Reshaping a nanobody against a bacterial carrier domain

The starting design was a nanobody that sat against a mostly helical patch of its target, a bacterial carrier domain-containing protein.

Target sequence: MTTNDWTRAQLVECVLESVRQLLAVGADFNPQSDLVAAGLDSLAVTQLMLAIEERTGIWVDESRLTPDNLRSAETLAACVYEQLADG

Starting nanobody: QVQLVESGGGLVQAGGSLRLSCAASGITVSSVHVAWYRQDPGKQRALVARIGRLGRIRYDDSVKGRFTISRDNAKNTVHLQMNSLKPEDTAVYYCNAVDLDVRAEYWGQGTQVTVSS

Positions are counted straight along each chain, without an antibody numbering scheme. The nanobody's H33 in CDR1, R50 in CDR2, and V98 and L100 in CDR3 gathered around the target's L50. The rest of CDR2 faced the target's E54, G57 and W59, with R53 forming a salt bridge to E54. CDR3 also reached the target's L22, L43, Q47 and A51.

All structures and binding outcomes here are predictions from a computer model, not measurements. Each candidate was built from the template, meaning the best design so far, and compared with it.

1. The first candidate changed H to F at position 33, D to Y at 99 and L to M at 100. H33 had rested on the target's L50, D99 had no steady contact, and L100 had lain against the target's Q47, L50 and A51. Predicted binding was improved, and this became the template. F33 touched both L50 and E54, the backbone of Y99 hydrogen-bonded to Q47, and M100 kept the leucine's partners. The nanobody's R103 also gained a salt bridge to the target's D41. A nonpolar ring plausibly suited L50 better than histidine, though the three substitutions shared the credit.

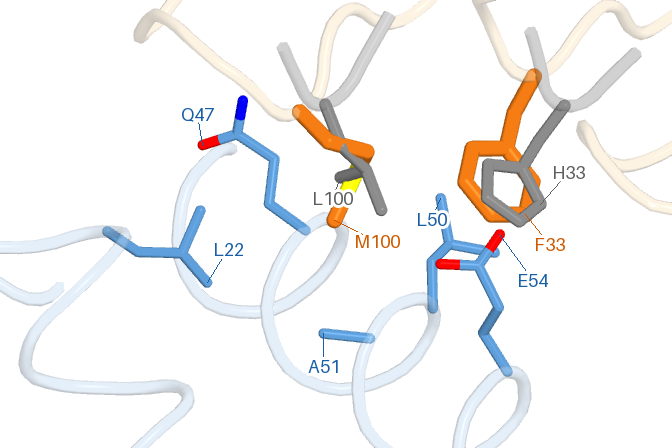
L to M at 100 and H to F at 33 near the target's Q47, L50, A51 and E54, with old side chains in gray, new ones in orange and target residues in blue. These views use one predicted model apiece and draw its polar contacts as dashes; the discussion ignores those that don't recur across predictions.

2. Next came A to G at position 104, where the alanine had only grazed the target's L43 and Q47. The candidate was a better predicted binder and took over as the template. Glycine made little contact itself, but the nanobody's V98 now packed against Q47, while R103's new salt bridge and a backbone hydrogen bond from V102 disappeared. Glycine can adopt backbone angles that other residues find costly, which may have let CDR3 settle more comfortably.

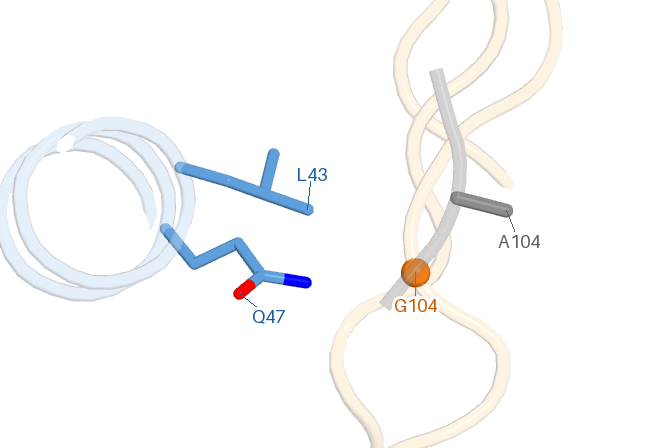
A to G at 104, beside the target's L43 and Q47.

3. This candidate combined M to L at position 100 with E to W at 105. The methionine had covered the target's Q47, L50 and A51, and the glutamate had leaned on its L43. Predicted binding was sharply reduced, so the template stayed. L100 held the same partners, while W105 spread across L43, T46 and Q47. The bulky tryptophan was the likelier culprit, though it was not tried alone, and its wider contact did not explain the loss.

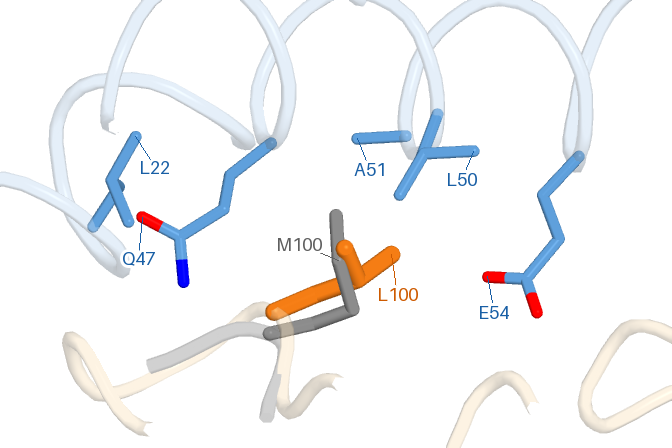
M to L at 100, with the target's L22, Q47, L50, A51 and E54.

4. R to Y at position 53 was paired with G to R at 104. R53 had formed the salt bridge to the target's E54, and G104 had brushed its L43 and Q47. The result was a much poorer predicted binder. Y53 lay against E54 and CDR2 gained several backbone hydrogen bonds, but the charge pair was gone and the nanobody's M100 lost touch with the target's Q47 and L50. Either substitution could have been responsible.

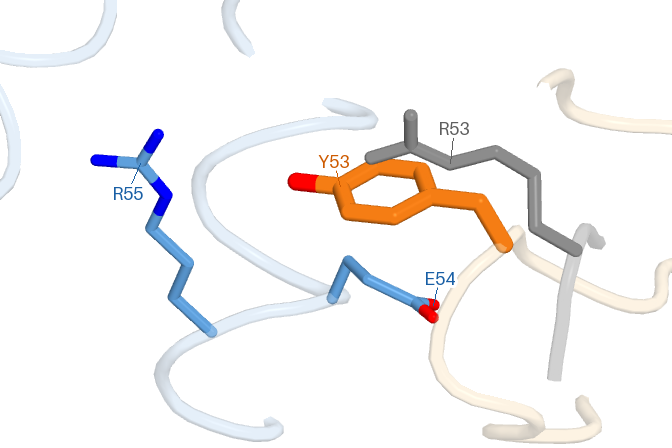
R to Y at 53, next to the target's E54 and R55.

5. A single substitution, L to D at position 54, replaced a leucine that only skimmed the target's E54 in the template. Predicted binding dropped steeply. The aspartate put a negative charge close to that glutamate, and repulsion was the likely cause. Even a position with little contact could matter when it faced a charged neighbor.

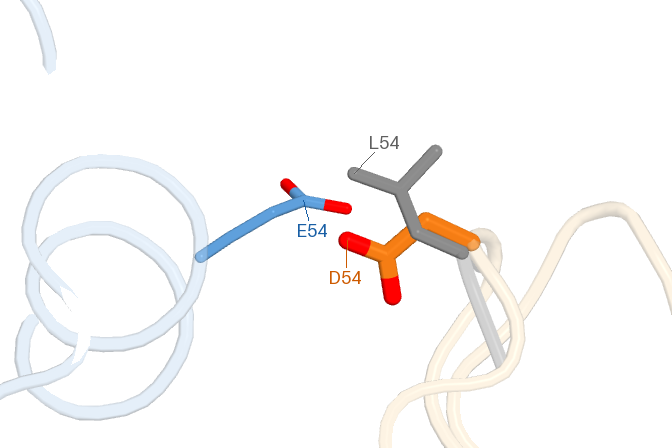
L to D at 54, facing the target's E54.

6. Three adjacent CDR3 residues changed: Y to D at position 99, M to I at 100 and D to Y at 101. Y99 had bonded to the target's Q47 through its backbone, M100 had covered Q47, L50 and A51, and D101 had lightly touched Q21, L22 and Q47. Predicted binding was greatly reduced. The model could not place this nanobody reliably, leaving no new contacts to read. Rewriting this stretch may have disturbed the shape of the loop.

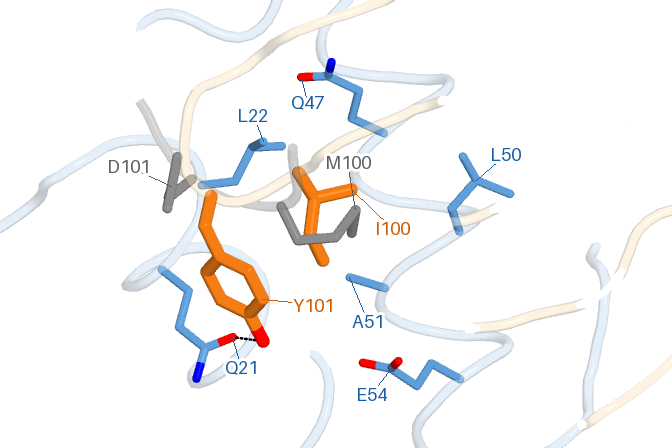
M to I at 100 and D to Y at 101, with the target's Q21, L22, Q47, L50, A51 and E54.

7. Here the substitutions were R to K at position 50, R to K at 56 and G to S at 104. The nanobody's R50 had packed against the target's L50 and its R56 against E53, while G104 had hardly touched L43 and Q47. This was a far poorer predicted binder, with no dependable docking position. Lysine keeps arginine's charge but lacks its broad, flat tip. That difference, the loss of glycine, or both may have mattered.

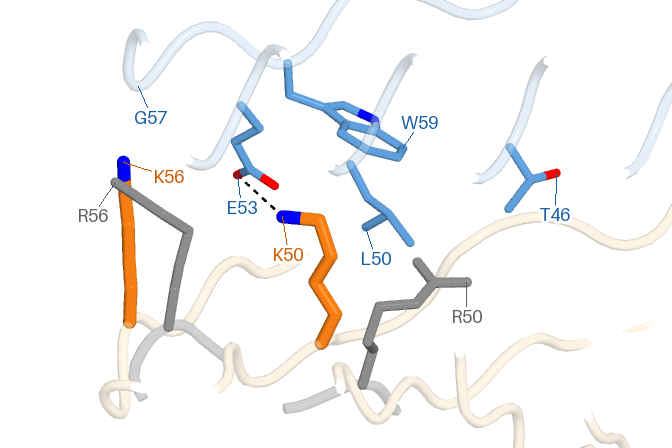
R to K at 50 and at 56, among the target's T46, L50, E53, G57 and W59.

8. V to G at position 102 removed a side chain that had just reached the target's Q21 and L22. Predicted binding was essentially unchanged, and the template kept its valine. G102 retained only a faint contact with Q21, suggesting that the valine had contributed little.

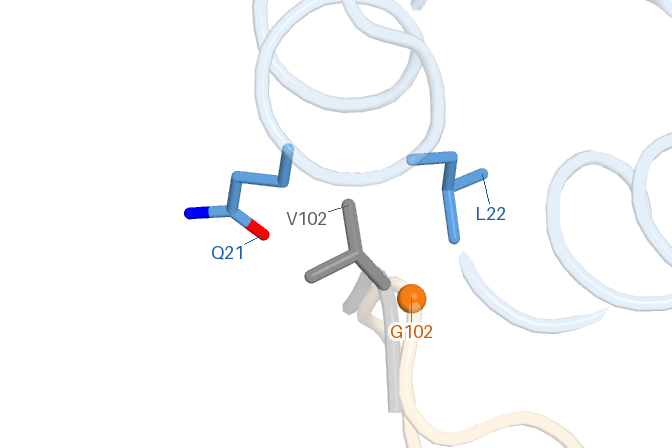
V to G at 102, near the target's Q21 and L22.

9. The same exchange, V to G, was made at position 98, where the valine had rested against the target's Q47. It gave a much poorer predicted binder, and the model found no convincing arrangement of the complex. Unlike V102, this valine probably filled needed space at the interface, and it may also have braced the base of CDR3.

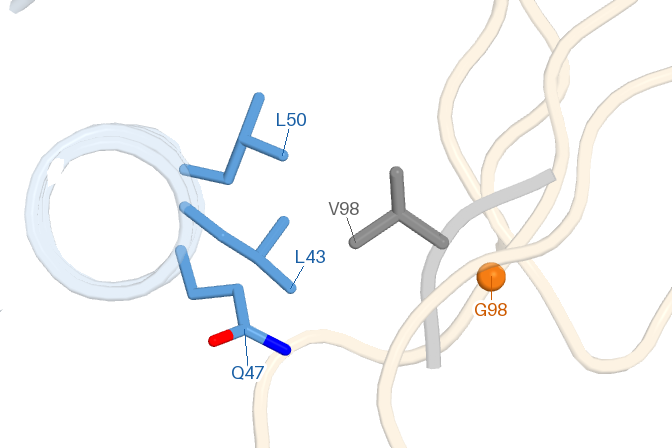
V to G at 98, laid onto the template's pose, with the target's L43, Q47 and L50.

10. This candidate carried R to N at position 53, R to K at 58 and G to N at 104. R53 had paired with the target's E54, R58 had paired with E53 while lying against W59, and G104 had grazed L43 and Q47. Predicted binding fell heavily, and the pose became uncertain. Asparagine could not supply the charge for E54, and lysine may have fitted W59 less well, but neither effect could be separated from losing the glycine.

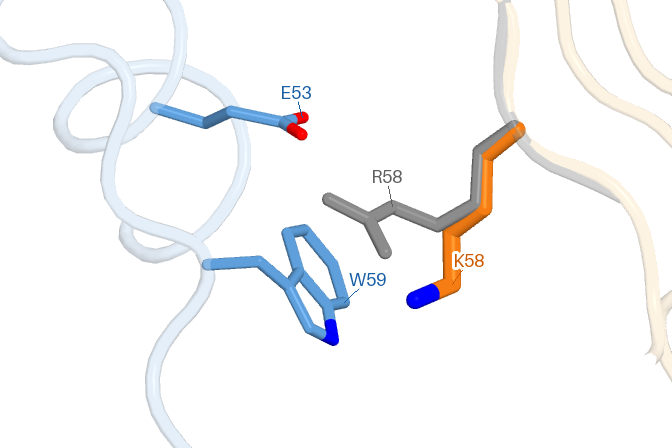
R to K at 58, laid onto the template's pose, beside the target's E53 and W59.

11. Two histidines went in, R to H at position 53 and M to H at 100. They replaced the salt bridge to the target's E54 and the methionine lying over its Q47, L50 and A51. Predicted binding was reduced. The nanobody shifted, with H53 touching E54 without a salt bridge and H100 left barely reaching the target's Q21 and L22. New backbone hydrogen bonds from CDR2 apparently could not make up for losing both a charge pair and a nonpolar anchor.

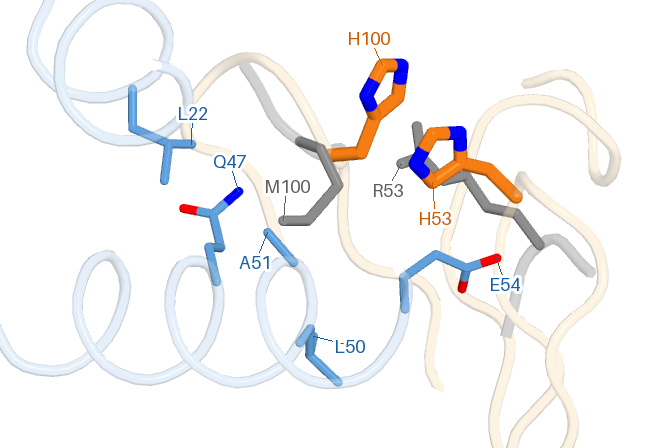
M to H at 100 and R to H at 53, with the target's L22, Q47, L50, A51 and E54.

12. G to E at position 104 was tried alone, at a glycine that scarcely met the target's L43 and Q47. The candidate was a far poorer predicted binder. Glutamate made no more contact than glycine had, and although the nanobody's V102 and R103 gained hydrogen bonds, its M100 came away from Q47. A side chain here seemed to rearrange the loop at a cost.

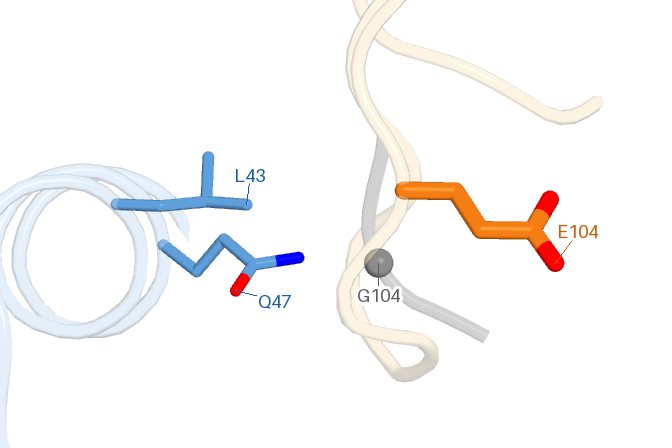
G to E at 104, by the target's L43 and Q47.

13. M to L at position 100 was combined with V to G at 102. M100 had sat on the target's Q47, L50 and A51, and V102 had skimmed its Q21 and L22. Predicted binding was improved, making this the new template. L100 touched the same three residues and G102 still brushed Q21, so the contacts offered no clear explanation. Since the glycine alone had been neutral, the gain probably came from leucine's fit or from the pair together.

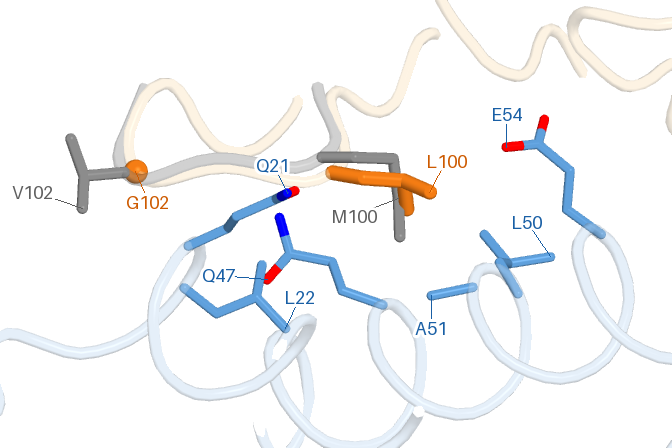
M to L at 100 and V to G at 102, with the target's Q21, L22, Q47, L50, A51 and E54.

14. G to S at position 104 put a small polar side chain where glycine had only light contact with the target's L43 and Q47. Predicted binding was strongly reduced. Serine touched them just as lightly, and the nanobody's G102 even gained a backbone hydrogen bond to Q47, so lost contacts were not the explanation. With alanine, glutamate and serine each trailing glycine, the loop likely needed glycine's backbone freedom or its lack of bulk.

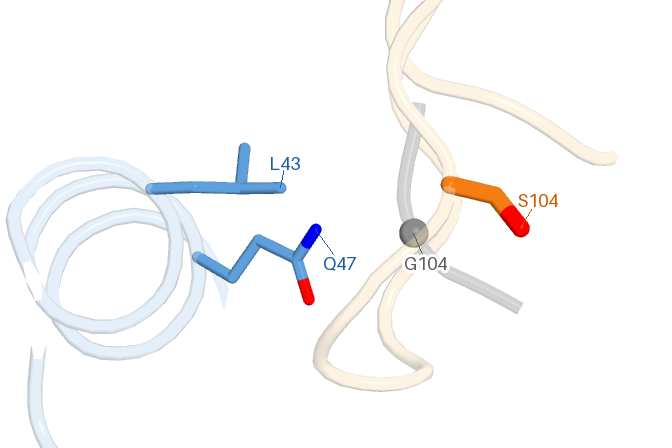
G to S at 104, alongside the target's L43 and Q47.

15. L to T at position 100 shortened the side chain that spanned the target's Q47, L50 and A51. This made a poorer predicted binder. Of those three residues, threonine packed only against A51. It was probably too short and too polar to cover the patch.

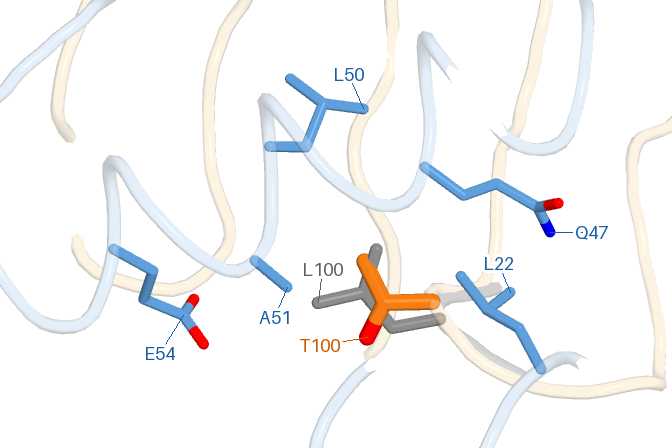
L to T at 100, with the target's L22, Q47, L50, A51 and E54.

16. The next substitutions were R to N at position 58, L to G at 100 and G to D at 104. R58 had engaged the target's E53 and W59, L100 had covered Q47, L50 and A51, and G104 had grazed L43 and Q47. Predicted binding was much reduced, and no trustworthy pose emerged. A salt bridge, a nonpolar anchor and the loop's glycine had all gone at once, and any of them might have accounted for it.

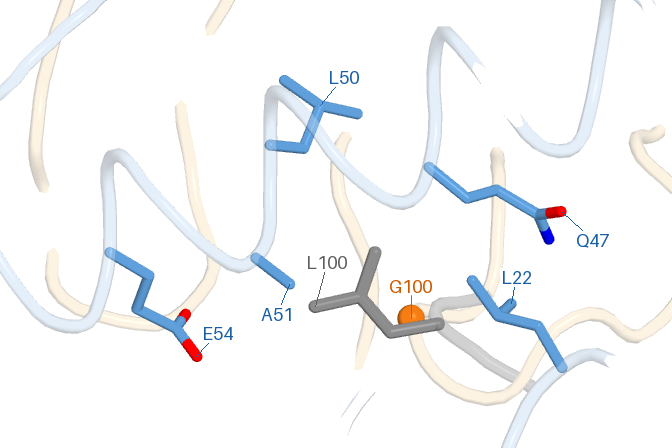
L to G at 100, laid onto the template's pose, with the target's L22, Q47, L50, A51 and E54.

17. R to P at position 50 came with L to W at 100. Both old residues had touched the target's L50, and the leucine had also met Q47 and A51. The candidate was a far poorer predicted binder that the model could not dock with confidence. Proline may have distorted the strand leading into CDR2, and tryptophan may have been too large for the leucine's spot.

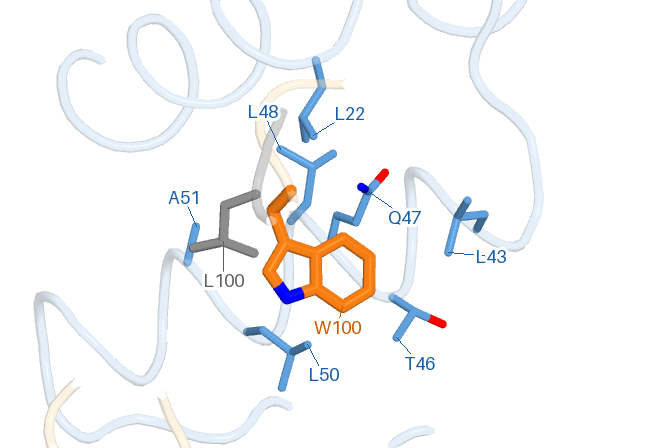
L to W at 100, laid onto the template's pose, among the target's L22, L43, T46, Q47, L48, L50 and A51.

18. This candidate changed L to R at position 54, L to I at 100 and D to F at 101. In the template, L54 had packed against the target's E54, L100 had covered Q47, L50 and A51, and the backbone of D101 had bonded to Q47. Predicted binding declined sharply. R54 hardly reached E54 despite its opposite charge. F101 found the target's Q21 and L22, but the nanobody's V98, I100 and F101 all lacked the earlier contacts with Q47. Losing hold of that glutamine was a plausible cause, though no single substitution could be blamed.

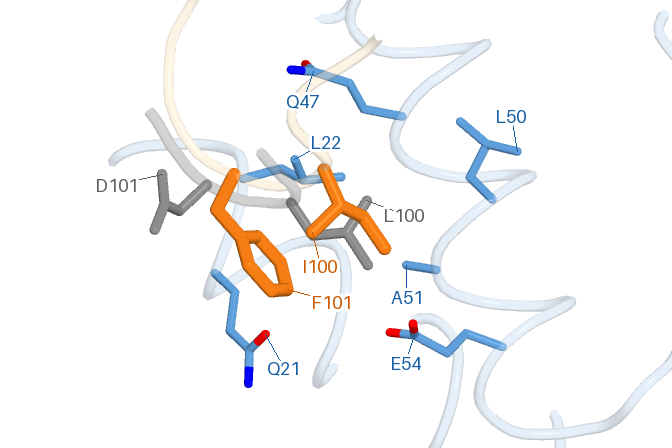
L to I at 100 and D to F at 101, with the target's Q21, L22, Q47, L50, A51 and E54.

The best design overall was candidate 13, a far better predicted binder than the start, with a confidently modelled interface. It carried H to F at position 33, D to Y at 99, V to G at 102 and A to G at 104, with position 100 back at its original leucine.

Final nanobody: QVQLVESGGGLVQAGGSLRLSCAASGITVSSVFVAWYRQDPGKQRALVARIGRLGRIRYDDSVKGRFTISRDNAKNTVHLQMNSLKPEDTAVYYCNAVYLDGRGEYWGQGTQVTVSS

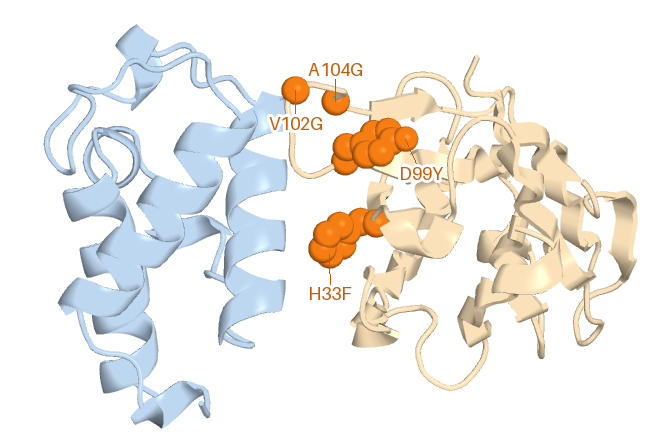
The whole final complex, with the target in pale blue, the nanobody in pale orange and side chains that differ from the start as orange spheres.

For this target, the predictions favored nonpolar cover over its Q47, L50 and A51. The nanobody supplied that with F33, V98 and a medium-sized hydrophobic residue at 100, where leucine served in the best design. Its R50 also lay against the target's L50, its E105 against L43, and the backbones of Y99 and D101 bonded to Q47. Opposite the target's acidic E53 and E54 and the nearby W59, the favored designs kept arginines at nanobody positions 53, 56 and 58, although these were only ever replaced alongside other substitutions. Position 104 did best as glycine, and 102 needed no side chain.

The clearest things to avoid, by these predictions, were a negative charge at nanobody position 54, stripping the side chain from 98, a short polar residue at 100, and any of the side chains tried at 104. Extra hydrogen bonds often appeared in poorer predicted binders, so they were no substitute for keeping the central packing, the charge pairs and the shape of CDR3.